# A minibinder for a Bdellovibrio phosphohydrolase, trial by trial

The target is a phosphohydrolase from Bdellovibrio, possibly one domain of it: MMIENLLPFVKEIDRLKTIDRQTPIHVGGRVENTAEHSWHLAMTVLVFEKMSPVKLDINKAVKMALLHDIVEIDAGDVIIYGDQSSKKAKEALARERIFGLLPAEIGEDFKALWNEFEEGQCAEAKFVSAIDRFLPLYSNYLNGGYSWKNHNVKAGTVINKCEPPIASGLPELWTVAKKMIDESIASGNLQV

The starting design is a 64-residue minibinder: NMEEIIKRIEYFFEGLDPPDEDELKELVKDLREQGYTEKQVSSILKEFGVSEEEIEELLEEFYN

Predicted structure:
């Protein structure tokens, strides 16, 4: 395997920097991009590792965090409260194209990690998913409900979307998240 | 183009009407034209429930 055969993928993932999310960064007056999200998620996975209810393969969890949104290069970012049509088809086509830029030895390993994350059955996938769901909730808590207000999201919808993954992957995080939701309701930043 | 391919996959495999043989052949042809390899097309079709036997027959036509 030659390094030159890895460069097409390295070039391609730069495009994640161009995929804007709906969550503003806390300071700086712009929205987060998907590359920043993936980095933030991977770092938070490391920070929260010892809070996991089960022993994790932390290298696997960090890899899942970095890879999980790679399909957005083709599919774009769609918020959990938005239209999810065609998602399965878009992601399958993107997954095959993007990981296919790598030599099979590496590309198949990355594709397997991405698939395992999407299946959501292993401890690492559940842990990463919990944190992935928590980060936008935490951002809304800190910034007065910016995305919730922009998308007219109600507290019941936040709980329905966030509780299953967060409670499954990191139960103590759900206790914290539920308190943030309750405080956001009390302050008027999240409508019932 | 990819947007049209996405919509056809959604229609065929997530909608009301599964593709007939000719529609499935046309989908495989279009994926090949977009640069998807035989292995990649096989992986996509398996994910959407096409039998391995049917996949083998389709791919033999377009990749041999």
């Amino acid at each position: 395997m030659m390094i030159e055969n890895l460069l097409p993928f390295v070039k391609e993932i730069d495009r994640l920097k161009t995929i804007d999310r709906q969550t503003p960064i806390h300071v700086g007056g712009r929205v987060e991009n998907t590359a920043e999200h993936s980095w933030h998620l991977a770092m938070t996975v490391l920070v929260f590792e010892k809070m996991s209810p089960v022993k994790l393969d932390i290298n696997k969890a960090v890899k899942m965090a970095l890879l999980h949104d790679i399909v957005e290069i083709d599919a774009g970012d769609v918020i959990i409260y938005g239209d999810q049509s065609s998602k399965k088809a878009k992601e399958a086509l993107a997954r095959e194209r993007i990981f296919g830029l790598l030599p099979a030895e590496i590309g198949e390993d990355f594709k397997a990690l991405w698939n395992e994350f999407e299946e959501g059955q292993c401890a690492e996938a559940k842990f990463v998913s919990a944190i992935d769901r928590f980060l936008p909730l935490y951002s809304n808590y800190l910034n007065g409900g910016y995305s919730w207000k922009n998308h007219n999201v109600k507290a019941g919808t936040v709980i329905n979307k966030c509780e299953p993954p967060i409670a499954s992957g990191l139960p103590e995080l759900w206790t914290v998240a539920k308190k943030m939701i309750d405080e956001s309701i009390a302050s008027g930043n999240l409508q019932v | 183009n990819m947007e049209e391919i996405i919509k056809r996959i959604e229609y065929f495999f997530e909608g009301l009407d599964p593709p007939d043989e000719d529609e499935l052949k046309e989908l495989v042809k279009d994926l090949r034209e977009q640069g998807y390899t035989e292995k990649q097309v096989s992986s996509i079709l398996k994910e959407f429930g096409v039998s391995e036997e049917e996949i083998e027959e389709l791919l033999e036509e377009f990749y041999n």

The site is a helical patch running roughly from target Ser85 to Gly100, with Glu108 and Lys111 nearby. Binder helix 1 lies against target Ser86, Ala89, Lys90 and Leu93. Binder Tyr36 reaches Leu93, Glu96 and Arg97 from a loop, while helix 3 meets Lys88, Ala92, Arg95, Glu96 and Glu108.

All structures and binding effects here are computed estimates, and none has been measured. Each trial modifies the running best, initially the starting design, and is compared with it.

## Helix 3 and its neighbours

Problem 1: Will the target be bound less tightly after Lys39Glu?

Solution: No, about equally tightly, according to the prediction. Binder Lys39 forms a salt bridge with target Glu108, whereas Glu39 finds no steady partner. Elsewhere, binder Glu14 gains a hydrogen bond to the target's Ala89 backbone. The bridge may be worth little, or the new bond may offset its loss. Lys39 stays.

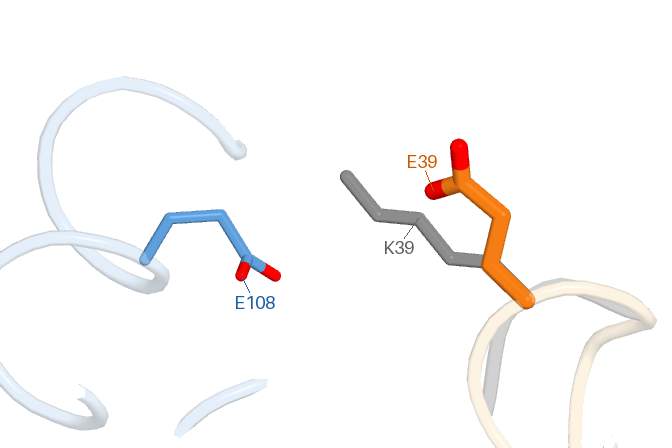
Lys39Glu beside target Glu108, with the old side chain gray, the new one orange and target residues blue. Each close-up shows one of several predicted models, with close polar atoms joined by dashes; only those that persist from model to model count as bonds in the text.

Problem 2: If Phe48Trp were made, would you expect a stronger or weaker binder?

Solution: Weaker, in the model. Binder Phe48, on helix 3, rests against target Lys88 and Ala92. With tryptophan there, the binder has no reliable placement, perhaps because the larger ring does not fit so close to the target helix.

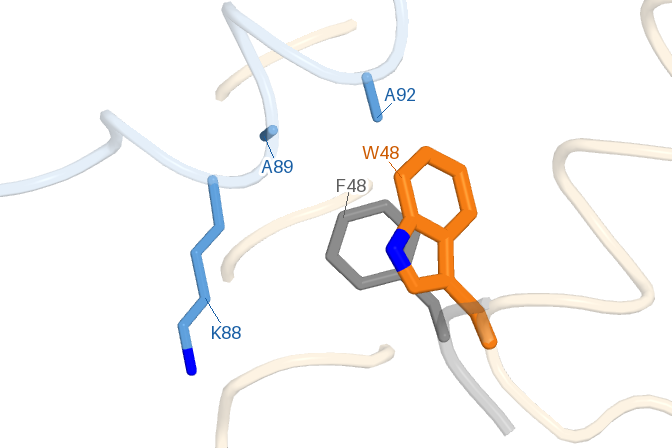
Phe48Trp with target Lys88, Ala89 and Ala92.

Problem 3: Characterise the binding outcome of Met2Ile with Gln40Glu.

Solution: Impaired binding is predicted. Binder Met2 touches target Leu93, while Gln40 lies against target Glu96 and hydrogen-bonds to its backbone. The variant's pose is uncertain. Glutamate loses the amide's hydrogen-bond donor and puts one acid beside another, a plausible cost, though isoleucine could also be responsible.

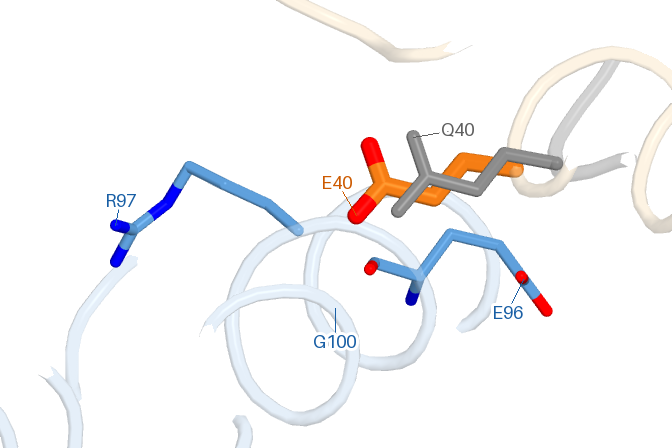
Gln40Glu with target Glu96, Arg97 and Gly100.

## Helix 1 and the loops

Problem 4: Categorise Ile6Leu: affinity-enhancing, affinity-reducing or affinity-neutral.

Solution: Affinity-reducing, as computed. Binder Ile6, on helix 1, nestles against target Lys90 and Leu93. Leucine is just as large and also hydrophobic, yet gives no dependable pose. It branches further from the backbone, so side-chain shape seems to matter here.

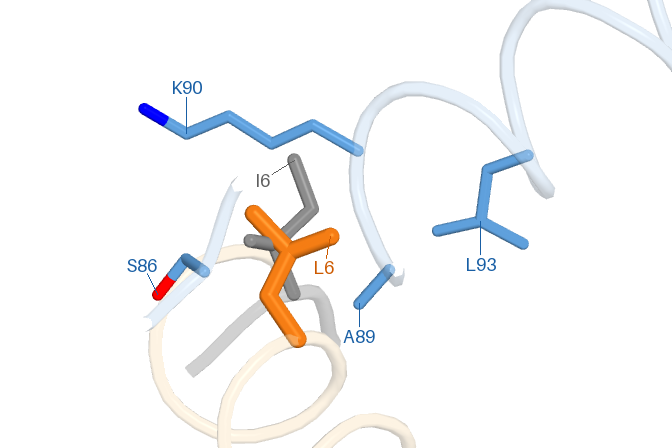
Ile6Leu with target Ser86, Ala89, Lys90 and Leu93.

Problem 5: Will the target be bound less tightly after Glu14Arg, Lys39Asp and Gln40Glu?

Solution: Yes, less tightly, the model suggests. Binder Glu14, in a loop, only grazes target Lys88 and Ala89, while Lys39 pairs with Glu108 and Gln40 bonds to Glu96. The variant cannot be placed with confidence. Each new residue has the same charge as a target neighbour, so repulsion is plausible, but no single substitution can be blamed.

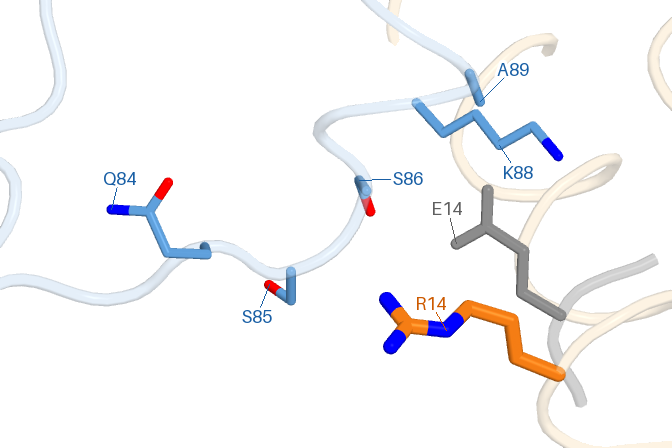
Glu14Arg, laid onto the earlier design's pose, with target Ser85, Lys88 and Ala89.

Problem 6: If Leu31Val, Tyr36Ala and Lys39Pro were made, would you expect a stronger or weaker binder?

Solution: Much weaker, by prediction, with no convincing pose. Binder Tyr36 hydrogen-bonds to the target's Leu93 backbone and covers Leu93, Glu96 and Arg97, a job too large for alanine. However, proline also removes the Glu108 salt bridge and could disturb helix 3, and valine shortens a helix 2 residue that brushes Leu93. Their effects cannot be separated.

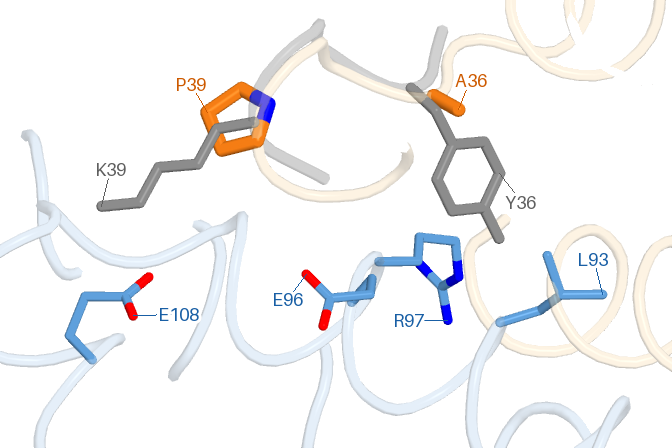
Tyr36Ala and Lys39Pro, laid onto the earlier design's pose, with target Leu93, Glu96, Arg97 and Glu108.

Problem 7: Characterise the binding outcome of Met2Thr with Phe48Leu.

Solution: The model predicts impaired binding. Threonine offers less hydrophobic surface than binder Met2 presents to target Leu93, and leucine lacks the flat ring that Phe48 lays on Lys88 and Ala92. Either loss could explain why the pose becomes uncertain.

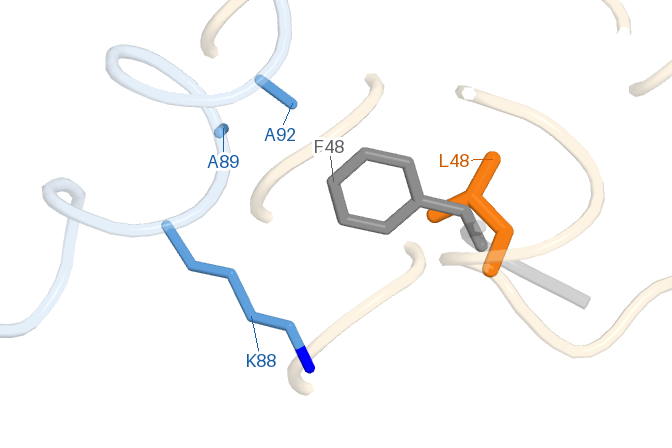
Phe48Leu with target Lys88, Ala89 and Ala92.

Problem 8: Categorise Glu14Tyr: affinity-enhancing, affinity-reducing or affinity-neutral.

Solution: It is predicted to be affinity-reducing. Binder Glu14 makes only glancing contact with target Lys88 and Ala89, and the tyrosine variant has no reliable pose. A bulky ring may be awkward at this edge, though such faint contacts explain little. The starting design remains the running best.

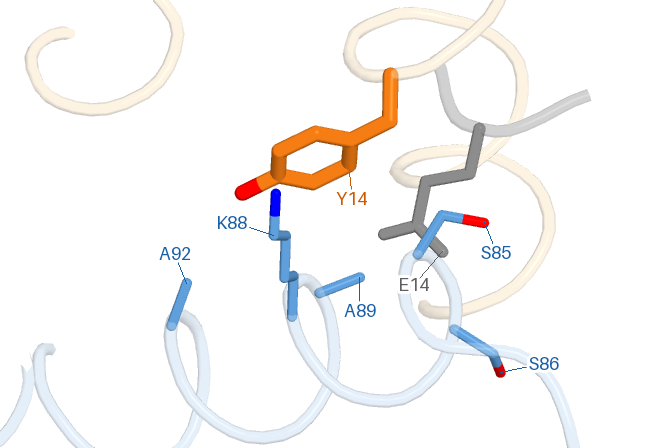
Glu14Tyr with target Ser85, Ser86, Lys88, Ala89 and Ala92.

## Facing target Ser85 to Arg95

Problem 9: Will the target be bound less tightly after Glu47Asp?

Solution: No, the prediction is tighter binding. Binder Glu47, on helix 3, forms a salt bridge with target Arg95. Asp47 keeps it and adds a backbone hydrogen bond with Lys88, while binder Ser43 gains a hydrogen bond to Arg95. Tyr36 loses touch with Arg97, and Phe48 with Ala92. The shorter acid seems to let helix 3 settle differently, and it joins the running best.

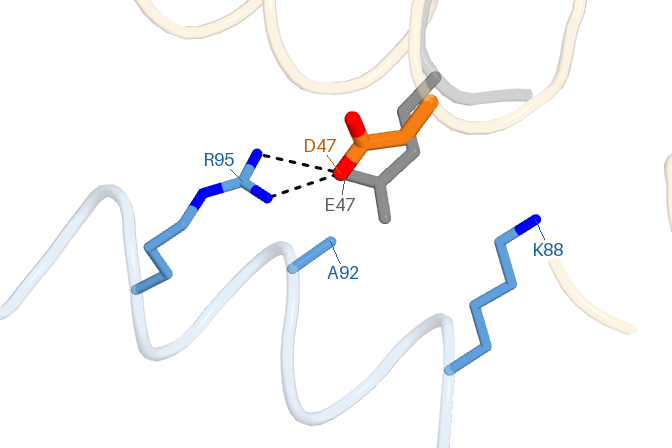
Glu47Asp with target Lys88, Ala92 and Arg95.

Problem 10: If Glu10Val were made, would you expect a stronger or weaker binder?

Solution: Stronger, as modelled. Binder Glu10, on helix 1, touches and hydrogen-bonds to target Ser86. Valine gives up the bond but sits against both Ser85 and Ser86. A compact nonpolar group may cover these small residues without the cost of pulling a charge out of water. Val10 is carried forward.

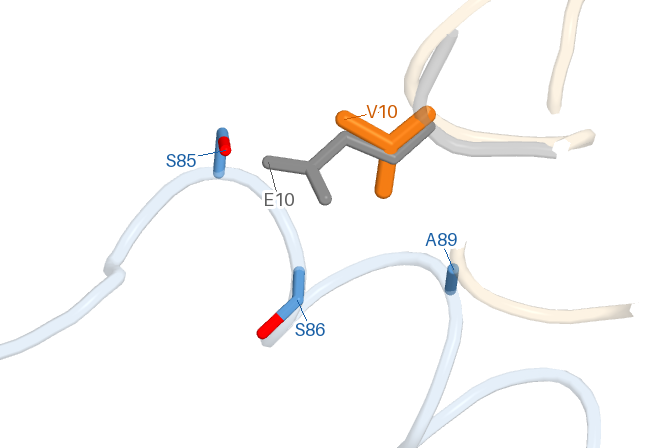
Glu10Val with target Ser85, Ser86 and Ala89.

Problem 11: Characterise the binding outcome of Ile6Thr.

Solution: Binding is expected to be impaired. Binder Ile6 touches target Lys90 and Leu93, but threonine keeps only Lys90. It branches like isoleucine while being smaller and polar. Together with the leucine trial, this suggests that the position needs both isoleucine's shape and its hydrophobic reach.

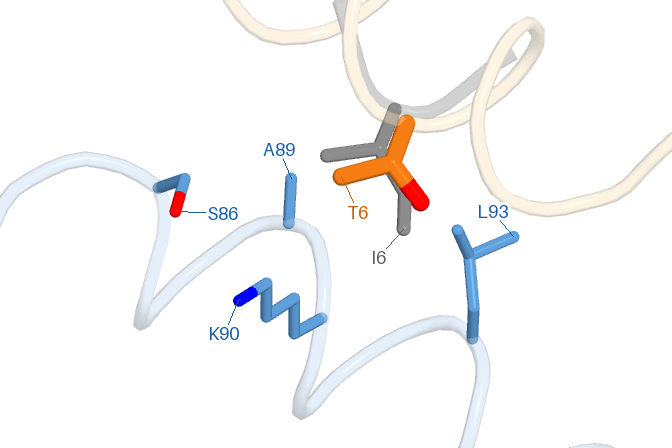
Ile6Thr with target Ser86, Ala89, Lys90 and Leu93.

Problem 12: Categorise Phe13Asp: affinity-enhancing, affinity-reducing or affinity-neutral.

Solution: Strongly affinity-reducing, in the prediction. Binder Phe13, on helix 1, has no lasting contact with the target, yet aspartate leaves the pose unresolved. Interface contacts do not explain this. The ring may support the binder's own fold, which a small charged residue would do poorly.

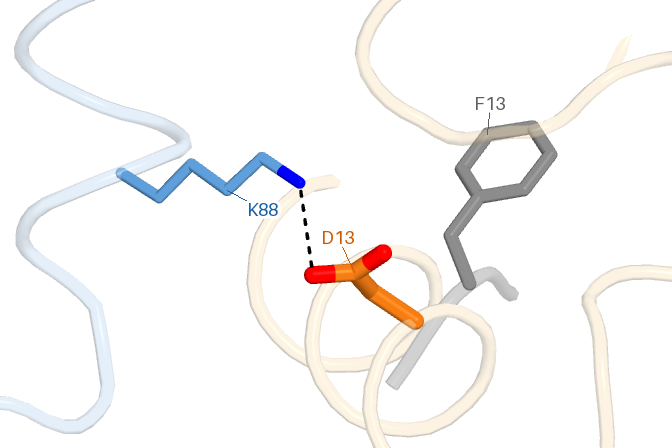
Phe13Asp with target Lys88.

Problem 13: Will the target be bound less tightly after Tyr11Lys and Glu14Gln?

Solution: No, more tightly, by the model's estimate. Binder position 11, on helix 1, has no steady target contact with either side chain, and position 14 just brushes target Ser85 before and after. The pair makes the binder more positive, but the contacts reveal neither why it helps nor which substitution matters. Both enter the running best.

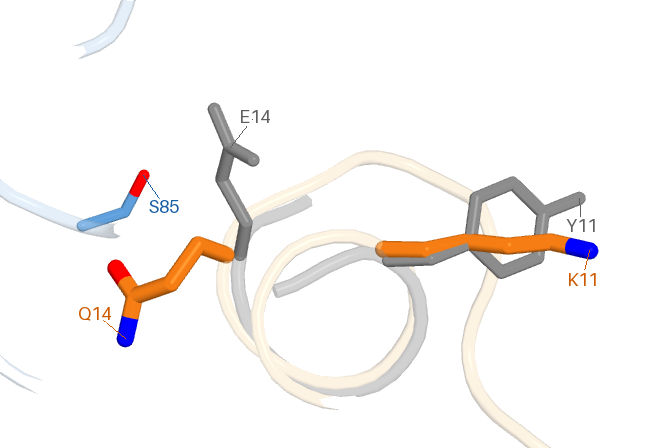
Glu14Gln and Tyr11Lys with target Ser85.

## In and around helices 3 and 4

Problem 14: If Glu38Ala were made, would you expect a stronger or weaker binder?

Solution: Neither; predicted binding is comparable to before. Binder position 38, on helix 3, makes no regular contact with the target as glutamate or alanine, and both residues suit a helix. The running best is unchanged.

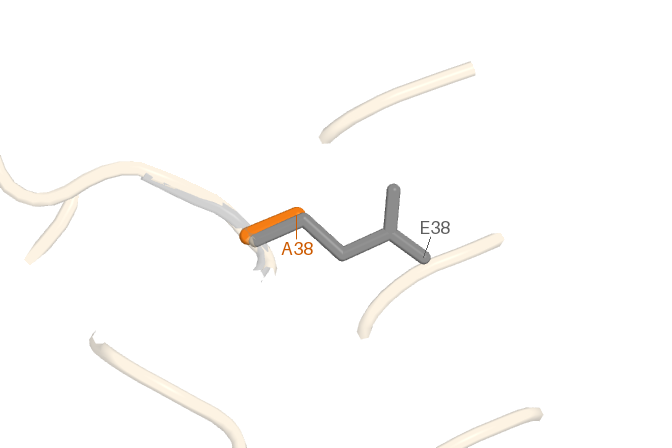
Glu38Ala, with no target residue close enough to be drawn.

Problem 15: Characterise the binding outcome of Ile44Arg.

Solution: Computed binding is severely impaired. Binder Ile44, on helix 3, presses against target Glu96. Arginine might seem a natural partner for that acid, but the variant has no trustworthy pose. The spot probably needs compact hydrophobic packing and has little room for a long charged chain, especially near target Arg95.

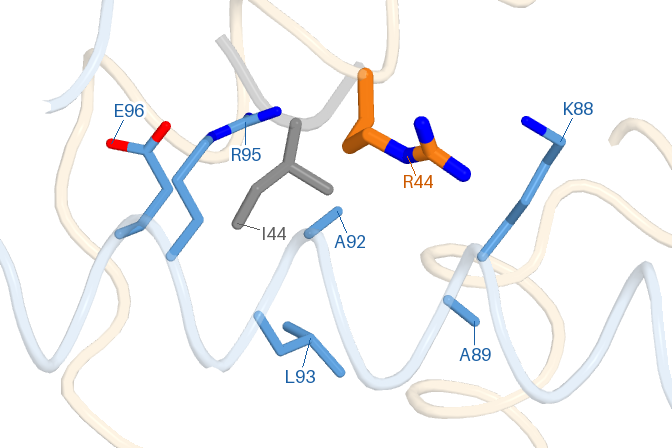
Ile44Arg, laid onto the earlier design's pose, with target Ala92, Leu93, Arg95 and Glu96.

Problem 16: Categorise Met2Gln, Asp47Tyr and Phe48His together: affinity-enhancing, affinity-reducing or affinity-neutral.

Solution: Sharply affinity-reducing, as modelled, and the binder's placement becomes doubtful. Tyrosine cannot replace binder Asp47's salt bridge with target Arg95. Glutamine and histidine bring polar groups to where Met2 meets Leu93 and where Phe48 now meets Lys88 and Ala89. Any of the three could contribute.

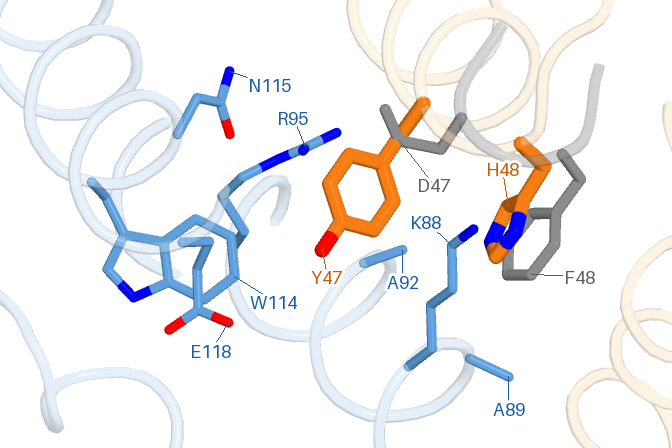
Asp47Tyr and Phe48His with target Lys88, Ala89, Ala92 and Arg95.

Problem 17: Will the target be bound less tightly after Glu38Ala, Glu54Met and Phe62Ile?

Solution: No, it is predicted to be bound more tightly. None of these binder positions holds a steady target contact before or after, so the contacts leave the gain unexplained. Glu38Ala alone made little difference, which points to the helix 4 substitutions at 54 and 62, or to the combination. All three are kept.

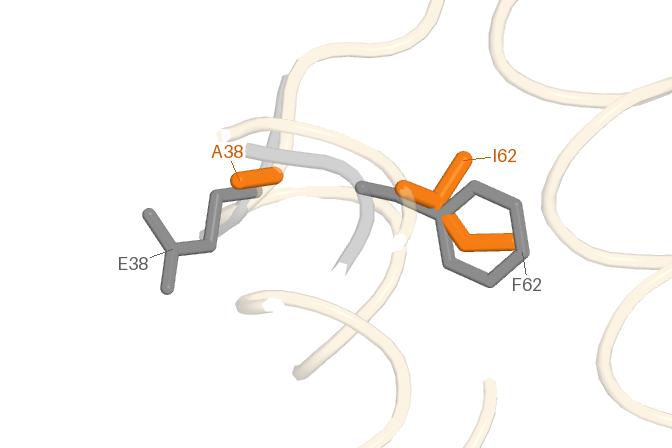
Glu38Ala and Phe62Ile, with no target residue close enough to be drawn.

## What this target wants

The overall best carries Glu10Val, Tyr11Lys, Glu14Gln, Glu38Ala, Glu47Asp, Glu54Met and Phe62Ile. It is predicted to bind far better than the start, with a confidently modelled interface.

Its sequence is: NMEEIIKRIVKFFQGLDPPDEDELKELVKDLREQGYTAKQVSSILKDFGVSEEMIEELLEEIYN

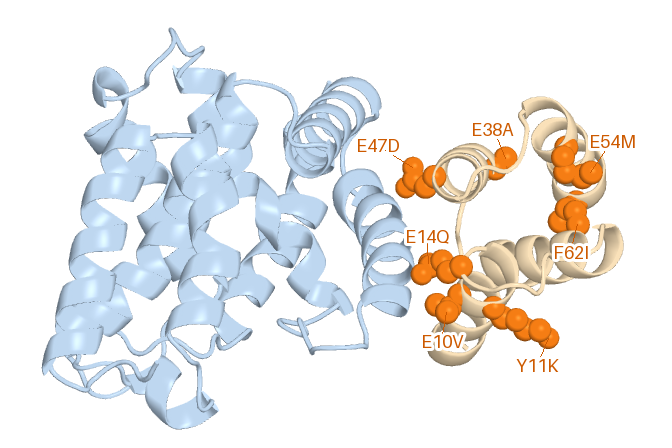
The final complex, with the target pale blue, the binder pale orange and side chains that differ from the start as orange spheres.

The predictions favor a hydrophobic face on helix 1. Binder Met2, Ile6 and Ile9 gather around target Leu93, with isoleucine preferred at 6, and compact Val10 covers Ser85 and Ser86. From the loops, Gln14 hydrogen-bonds to the Ser85 backbone in the final model, and Tyr36 bonds to the Leu93 backbone while lying on Leu93 and Glu96.

On helix 3, they favor a short acid, Asp47, facing target Arg95, hydrophobic Ile44 against Glu96, and the Phe48 ring on Lys88 and Ala89. Neutral polar Gln40 bonds to the Glu96 backbone, and Ser43 to Arg95 and Glu96. The salt bridge to Glu108 appears dispensable.

The predictions discourage leucine or threonine at binder position 6, tyrosine at 14, arginine at 44, tryptophan at 48 and aspartate at 13, even though Phe13 makes no steady target contact. Replacing Met2, Tyr36 or Gln40 also looks risky, but those positions were changed only alongside others.